Researcher: The target is a DUF4440 domain-containing protein from Flavobacteriaceae: MAVSISGYSQETASADVKSQIEKNSKQMQKHMEAGNLAEFGSYFAEDAMLKLSGFAPMSGREAITAAHKPMTEQGMKLVINTEEVMDFGDYAYEIGNYEMHNKEGMKVDHGHYSTLWKKADGEWKIYRDMVSSSAGMK

The starting antibody Fv is: VH: EVQLVESGGGLVQPGGSLRLSCAASGFDLDFEVIHWVRQAPGKGLEWVAYIWLRFRLTSYADSVKGRFTISADTSKNTAYLQMNSLRAEDTAVYYCARYGEDPPGISGFGYWGQGTLVTVSS VL: DIQMTQSPSSLSASVGDRVTITCRASQSISNYLAWYQQKPGKAPKLLIYSASSLQSGVPSRFSGSGSGTDFTLTISSLQPEDFATYYCQQLYSTPYTFGQGTKVEIK

In silico complex, binder last:
Amino acid sequence: MAVSISGYSQETASADVKSQIEKNSKQMQKHMEAGNLAEFGSYFAEDAMLKLSGFAPMSGREAITAAHKPMTEQGMKLVINTEEVMDFGDYAYEIGNYEMHNKEGMKVDHGHYSTLWKKADGEWKIYRDMVSSSAGMK
Amino acid sequence: EVQLVESGGGLVQPGGSLRLSCAASGFDLDFEVIHWVRQAPGKGLEWVAYIWLRFRLTSYADSVKGRFTISADTSKNTAYLQMNSLRAEDTAVYYCARYGEDPPGISGFGYWGQGTLVTVSS
Amino acid sequence: DIQMTQSPSSLSASVGDRVTITCRASQSISNYLAWYQQKPGKAPKLLIYSASSLQSGVPSRFSGSGSGTDFTLTISSLQPEDFATYYCQQLYSTPYTFGQGTKVEIK
Repeated sequence: MAVSISGYSQETASADVKSQIEKNSKQMQKHMEAGNLAEFGSYFAEDAMLKLSGFAPMSGREAITAAHKPMTEQGMKLVINTEEVMDFGDYAYEIGNYEMHNKEGMKVDHGHYSTLWKKADGEWKIYRDMVSSSAGMK
Repeated sequence: EVQLVESGGGLVQPGGSLRLSCAASGFDLDFEVIHWVRQAPGKGLEWVAYIWLRFRLTSYADSVKGRFTISADTSKNTAYLQMNSLRAEDTAVYYCARYGEDPPGISGFGYWGQGTLVTVSS
Repeated sequence: DIQMTQSPSSLSASVGDRVTITCRASQSISNYLAWYQQKPGKAPKLLIYSASSLQSGVPSRFSGSGSGTDFTLTISSLQPEDFATYYCQQLYSTPYTFGQGTKVEIK
């Protein structure tokens, strides 16, 4: 009884959480391509941290949003594919892959990420985001 | 120890061409945005262009678009500004600049070269 | 294109004075504003980023405030080395325009 109920509850919450995270990722993709910098940045927690390959960690929504300004201004296309989401209640851990394309359709970056999401006021926000680029430096 | 050093300035006739260099040291050019900023004699600062080589992003001020091309050579850790169809109003000291350490993307330009003078005169 | 208007264009002040320089953007730029100091024959030096954050190594007598369209640089007690030209710059969207500058002179 308890094991079955726990399994169903966790499995249902995990699938629902993954769906919500994938929805957020699709909105972020839309906002980047459309040049909506503030809306893109709103998916980060106020005290978020982002680490991109080759950069020092960026702390806070404001710094993270600003770092994406050139990309949104030039209409870069971000493609996010969620591979796995683990549900930890008020936190969720995501692993996925990404691509970045310029507006002419050329892929200029790709790689994998791990993202810790934090639920605040009923909304999922990116709290810790580690991005590992696979693009060569040749 | 971050340094930017401009070179390639000089006297050139209207309609001529000139290539400026911005040699970077103490950091990998591939992971930074390099800006060009110019200042006409006795005048204020004018942003000219940037390159973010990592993502193949460039941007230009309208006053130079179509005449100036920014590029970089990672093997030399150097950015370039190719200036074609030069006009008298392009006479300026040209600086290259980079964002400061804290935080990237919203820092102002924390690192500047000492500039190189371009004079466009008939 | 975002225009940046500084006021005043120049001012005269004595050592120890409090100096205030304003910068107005033609549209909201949030807090994407930097302040620079420039002395003759030298490259600009970053003082303030993100409207109010003091750059490392800059004396605490410099401070910045504002958001949106109206921004202020304050020098709480002017020192001899502070006579220079000051520029604001918006970093909200390209072209990353500067204000026309404010020259701070002795006397």

Modeller: All structures and outcomes here are computed predictions, untested by experiment.

Researcher: Numbering each chain sequentially, what does heavy-chain R54L do?

Modeller: It is expected to reduce affinity sharply, so the starting design remains our reference. Heavy-chain Arg54, in CDR-H2, forms a salt bridge with target Asp109 and a hydrogen bond to target Ser133. A leucine side chain can make neither, which may be why the variant has no reliable binding pose.

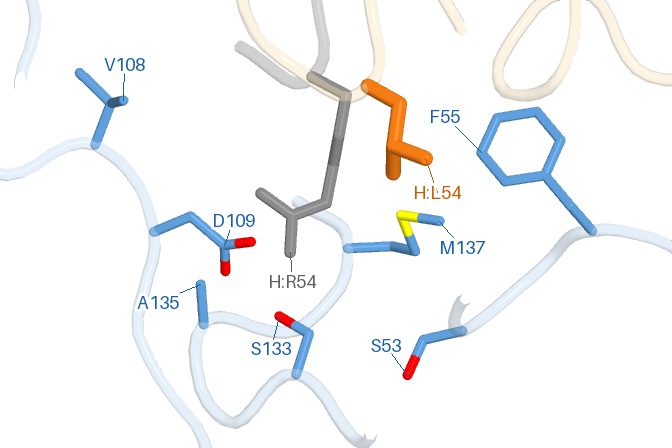
Heavy-chain R54L near target Asp109 and Ser133, with the old side chain gray, the new one orange and target residues blue. Here and below, any dashes link polar atoms that lie close in one sampled model; the text follows the consensus of the predictions, so the two can differ.

Researcher: What about heavy-chain Y50W/I106L with light-chain Y92K?

Modeller: That variant scores above the reference and replaces it. In heavy-chain CDR-H2, Tyr50 hydrogen-bonds to target Gln74, whereas Trp50 rests against target Pro70 and Gln74. In CDR-H3, Leu106 covers target Glu62, Ala63 and Ala66, as isoleucine does. In light-chain CDR-L3, the backbone hydrogen bond from position 92 to target Lys69 fades to a glancing contact. Neighbouring contacts also shift, with heavy-chain Thr58 losing its backbone bond to target Gln74. No single swap can take the credit from this comparison.

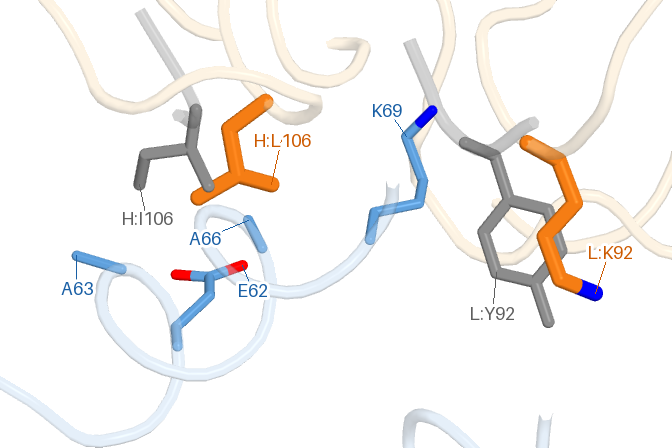
Heavy-chain I106L and light-chain Y92K with target Glu62, Ala63, Ala66 and Lys69.

Researcher: How does heavy-chain P104H fare on that background?

Modeller: It is a far poorer predicted binder, so proline stays. Heavy-chain Pro104, in CDR-H3, only grazes target Ala66 and Ala67, yet with histidine the model cannot place the antibody confidently. Such light contacts hardly explain the loss. Proline may hold the loop in shape, or histidine may be too bulky here.

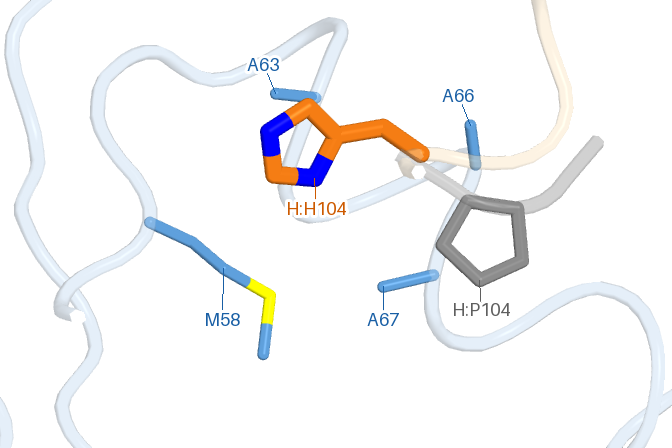
Heavy-chain P104H beside target Met58, Ala63, Ala66 and Ala67.

Researcher: And heavy-chain V33E, in CDR-H1?

Modeller: This swap is expected to enhance affinity and is carried forward. Heavy-chain Val33 has no consistent target contact, and Glu33 just brushes target Pro70. Elsewhere, heavy-chain Leu57 trades target Met71 for Pro70 and heavy-chain Pro104 gains target Met58, while some other CDR-H2 packing is lost. The contacts offer no clear explanation, so the benefit may be indirect.

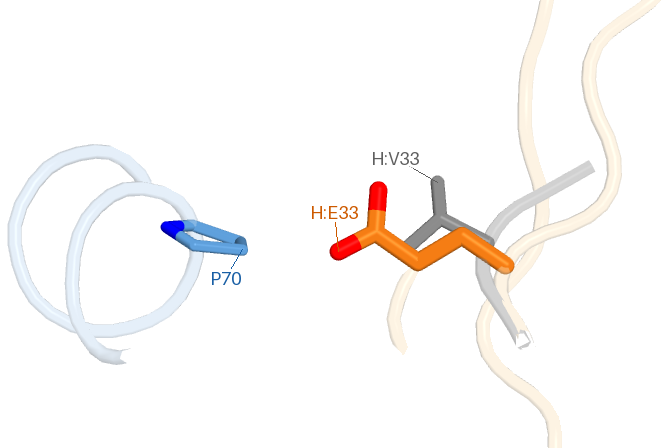
Heavy-chain V33E next to target Pro70.

Researcher: What happens with heavy-chain E33V/W50Y/R54L?

Modeller: By the model, it is much less likely to bind, and the reference holds. In the reference, heavy-chain Glu33 and Trp50 both lie by target Pro70, while heavy-chain Arg54 engages target Phe55, Asp109 and Ser133. The variant yields no dependable complex. Losing arginine is a plausible cause, given R54L earlier, but this variant also gives up the favorable Glu33.

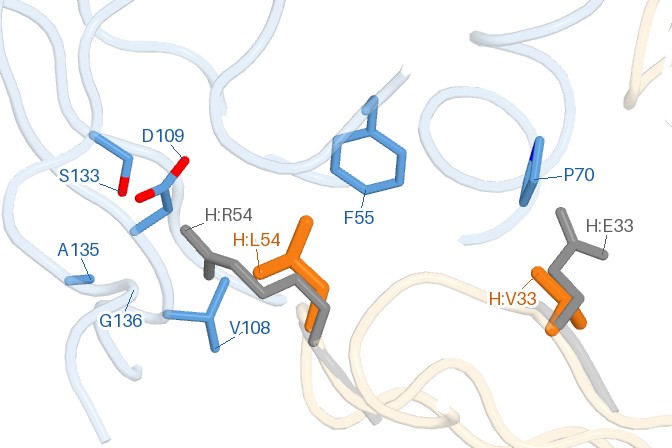
Heavy-chain E33V/R54L laid onto the reference pose, near target Phe55, Pro70, Asp109 and Ser133.

Researcher: Suppose the only swap is heavy-chain L106I.

Modeller: It scores below the reference, so leucine is kept. Both isomers sit against target Glu62, Ala63 and Ala66, but with isoleucine, heavy-chain Pro104 loses target Met58. Isoleucine branches closer to the backbone, which may alter how CDR-H3 settles on this helix. That suggests Leu106 contributes to the gain of the combined variant that introduces it.

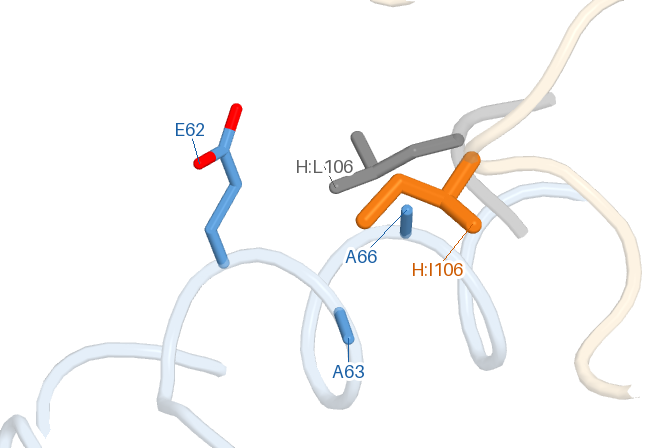
Heavy-chain L106I against target Glu62, Ala63 and Ala66.

Researcher: How about heavy-chain Y99L with light-chain Y32K/T94D?

Modeller: Predicted affinity falls steeply, and none of these swaps is kept. Heavy-chain Tyr99, in CDR-H3, has no lasting target contact. Light-chain Tyr32, in CDR-L1, lies against target Leu37, Ala66 and Lys69, and light-chain Thr94, in CDR-L3, hydrogen-bonds to target Glu73 through both backbone and side chain. The variant's placement is uncertain, but it would put lysine near target Lys69 and aspartate near target Glu73. Like-charge repulsion is a reasonable inference, though the three effects cannot be separated.

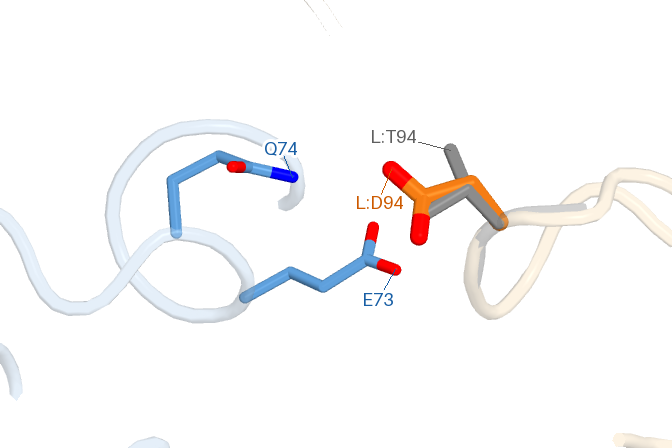
Light-chain T94D laid onto the reference pose, beside target Glu73 and Gln74.

Researcher: What does heavy-chain R54L do alone in the present reference?

Modeller: It makes a poorer predicted binder, so arginine stays. Heavy-chain Leu54 still leans on target Phe55, but the salt bridge to target Asp109 and the hydrogen bond to target Ser133 disappear. Heavy-chain Phe55 also loses contact with target Phe55. The penalty is smaller than in the starting design, perhaps because the rest of this interface compensates better.

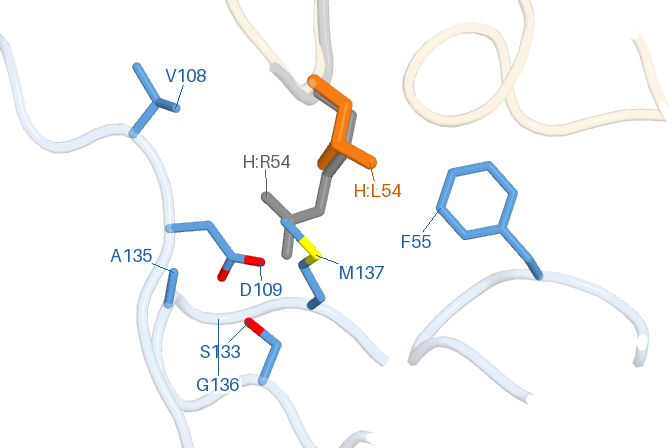
Heavy-chain R54L among target Phe55, Val108, Asp109 and Ser133.

Researcher: And light-chain S93Y, in CDR-L3?

Modeller: It scores about level with the reference, which keeps serine. Either residue only skims target Glu73, so the larger ring seems to find little to grip. Heavy-chain Thr58 regains its backbone hydrogen bond to target Gln74, without an evident net benefit.

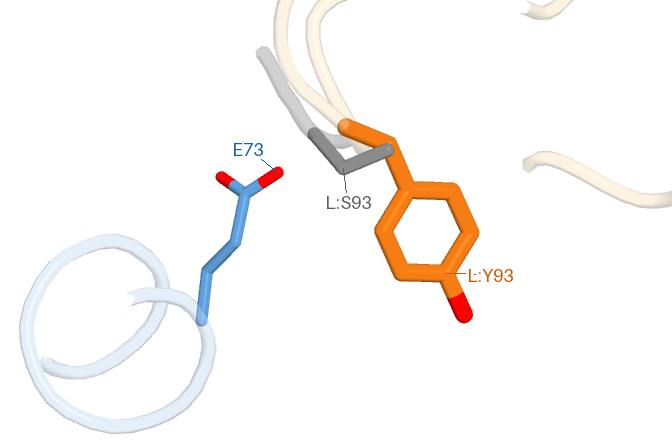
Light-chain S93Y beside target Glu73.

Researcher: What comes of heavy-chain W50Y by itself?

Modeller: This is a better predicted binder and becomes the reference. Heavy-chain Trp50 rests on target Pro70, whereas Tyr50 hydrogen-bonds to target Gln74. The heavy-chain Thr58 backbone bonds to that glutamine too, although heavy-chain Pro104 loses target Met58. A smaller ring bearing a hydroxyl appears to suit the glutamine's polar amide. A swap such as Y50W can thus travel in a favorable combination without being the best choice at its position.

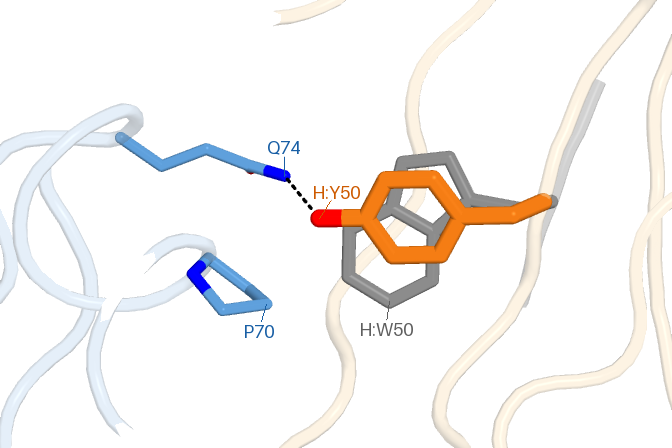
Heavy-chain W50Y with target Pro70 and Gln74.

Researcher: How does heavy-chain F55K compare?

Modeller: It scores far below the reference and is dropped. Heavy-chain Phe55, in CDR-H2, nestles against target Phe55 and Met71, while the lysine variant finds no convincing pose. This hydrophobic patch probably favors a nonpolar ring over a charge that is costly to remove from water.

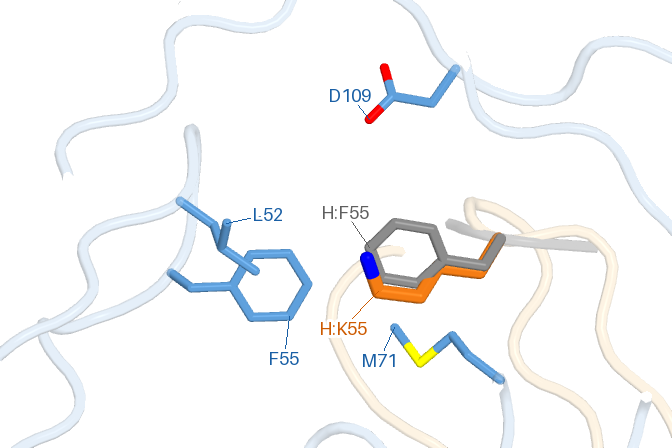
Heavy-chain F55K laid onto the reference pose, near target Leu52, Phe55, Met71 and Asp109.

Researcher: What about heavy-chain E33R/R54S/F55N?

Modeller: The model makes it far less likely to bind, leaving the reference unchanged. The swaps reverse a charge near target Pro70, shorten the side chain that reaches target Phe55 and Ser133, and replace the ring against target Phe55 and Met71 with a small amide. No trustworthy pose emerges. This agrees with the earlier losses at heavy-chain positions 54 and 55, but says little about E33R alone.

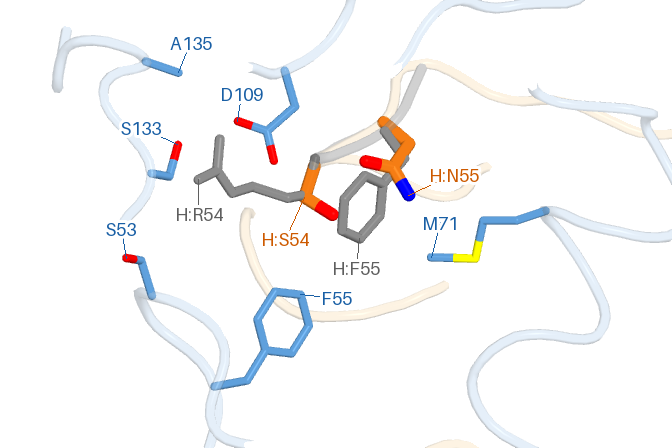
Heavy-chain R54S/F55N laid onto the reference pose, with target Phe55, Met71, Asp109 and Ser133.

Researcher: And heavy-chain W52F/P104D/L106I?

Modeller: Together they are expected to reduce affinity, so none is adopted. In heavy-chain CDR-H2, Trp52 spans target Phe55, Pro70 and Met71, while the smaller Phe52 misses Met71. In CDR-H3, Asp104 and Ile106 make no sustained contact with the target helix around Ala66, which proline skims and leucine covers. Heavy-chain Arg54 also loses its bond to target Ser133, though heavy-chain Phe55 gains target Met76. Reduced packing in both loops could explain the result, but only L106I has a separate comparison.

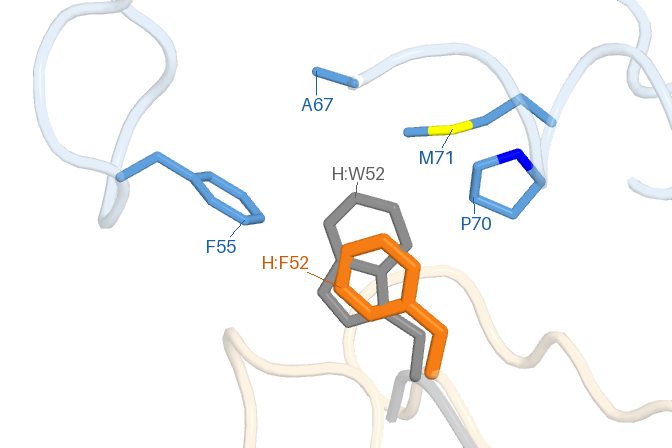
Heavy-chain W52F among target Phe55, Ala67, Pro70 and Met71.

Researcher: What does heavy-chain F31I do in CDR-H1?

Modeller: Predicted binding is essentially unchanged, and the reference retains phenylalanine. Both side chains lie against target Gly54 and Phe55, suggesting that this contact does not require an aromatic ring.

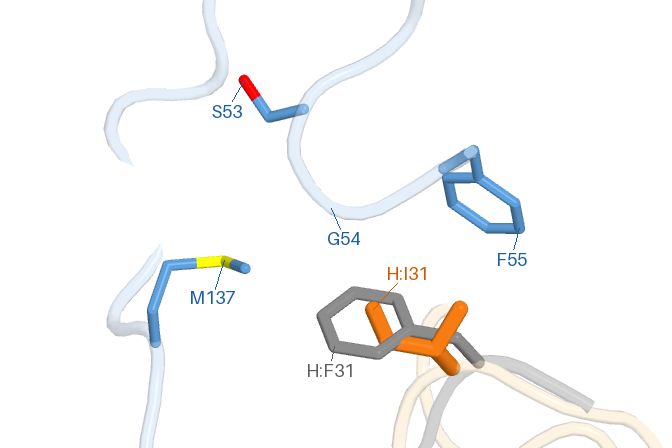
Heavy-chain F31I near target Ser53, Gly54 and Phe55.

Researcher: Which design ranks highest overall?

Modeller: The one carrying heavy-chain V33E/I106L and light-chain Y92K. It scores far above the start and has a confidently predicted interface, although Y92K's own contribution is unresolved. Its sequence is: VH: EVQLVESGGGLVQPGGSLRLSCAASGFDLDFEEIHWVRQAPGKGLEWVAYIWLRFRLTSYADSVKGRFTISADTSKNTAYLQMNSLRAEDTAVYYCARYGEDPPGLSGFGYWGQGTLVTVSS VL: DIQMTQSPSSLSASVGDRVTITCRASQSISNYLAWYQQKPGKAPKLLIYSASSLQSGVPSRFSGSGSGTDFTLTISSLQPEDFATYYCQQLKSTPYTFGQGTKVEIK

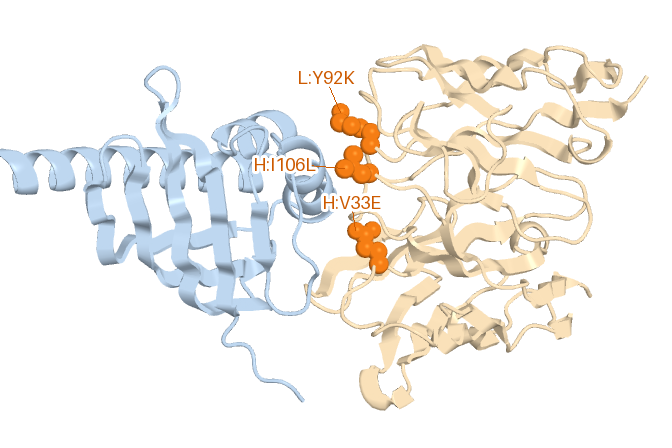
The whole final complex, with the target pale blue, the binder pale orange and side chains that differ from the start as orange spheres.

Researcher: What does this target want from a binder?

Modeller: The predictions favor a heavy-chain CDR-H2 with large aromatics, Trp52 and Phe55, on the hydrophobic patch around target Phe55 and Met71. Beside them, they favor heavy-chain Tyr50 for hydrogen bonding to target Gln74, and the long, charged heavy-chain Arg54 for reaching target Ser133. Its salt bridge to target Asp109 appears in earlier references but not in the final complex. Heavy-chain position 106 does better with leucine than isoleucine, and position 33 with glutamate than valine. On the light chain, the favored design keeps aromatic Tyr32 against target Ala66 and Lys69, and the Thr94 hydroxyl at target Glu73.

Heavy-chain F31I and light-chain S93Y appear tolerated. The predictions argue against removing heavy-chain Arg54, putting lysine at heavy-chain position 55 or replacing heavy-chain Pro104 with histidine. Less certainly, they also disfavor placing like charges beside target Lys69 and Glu73.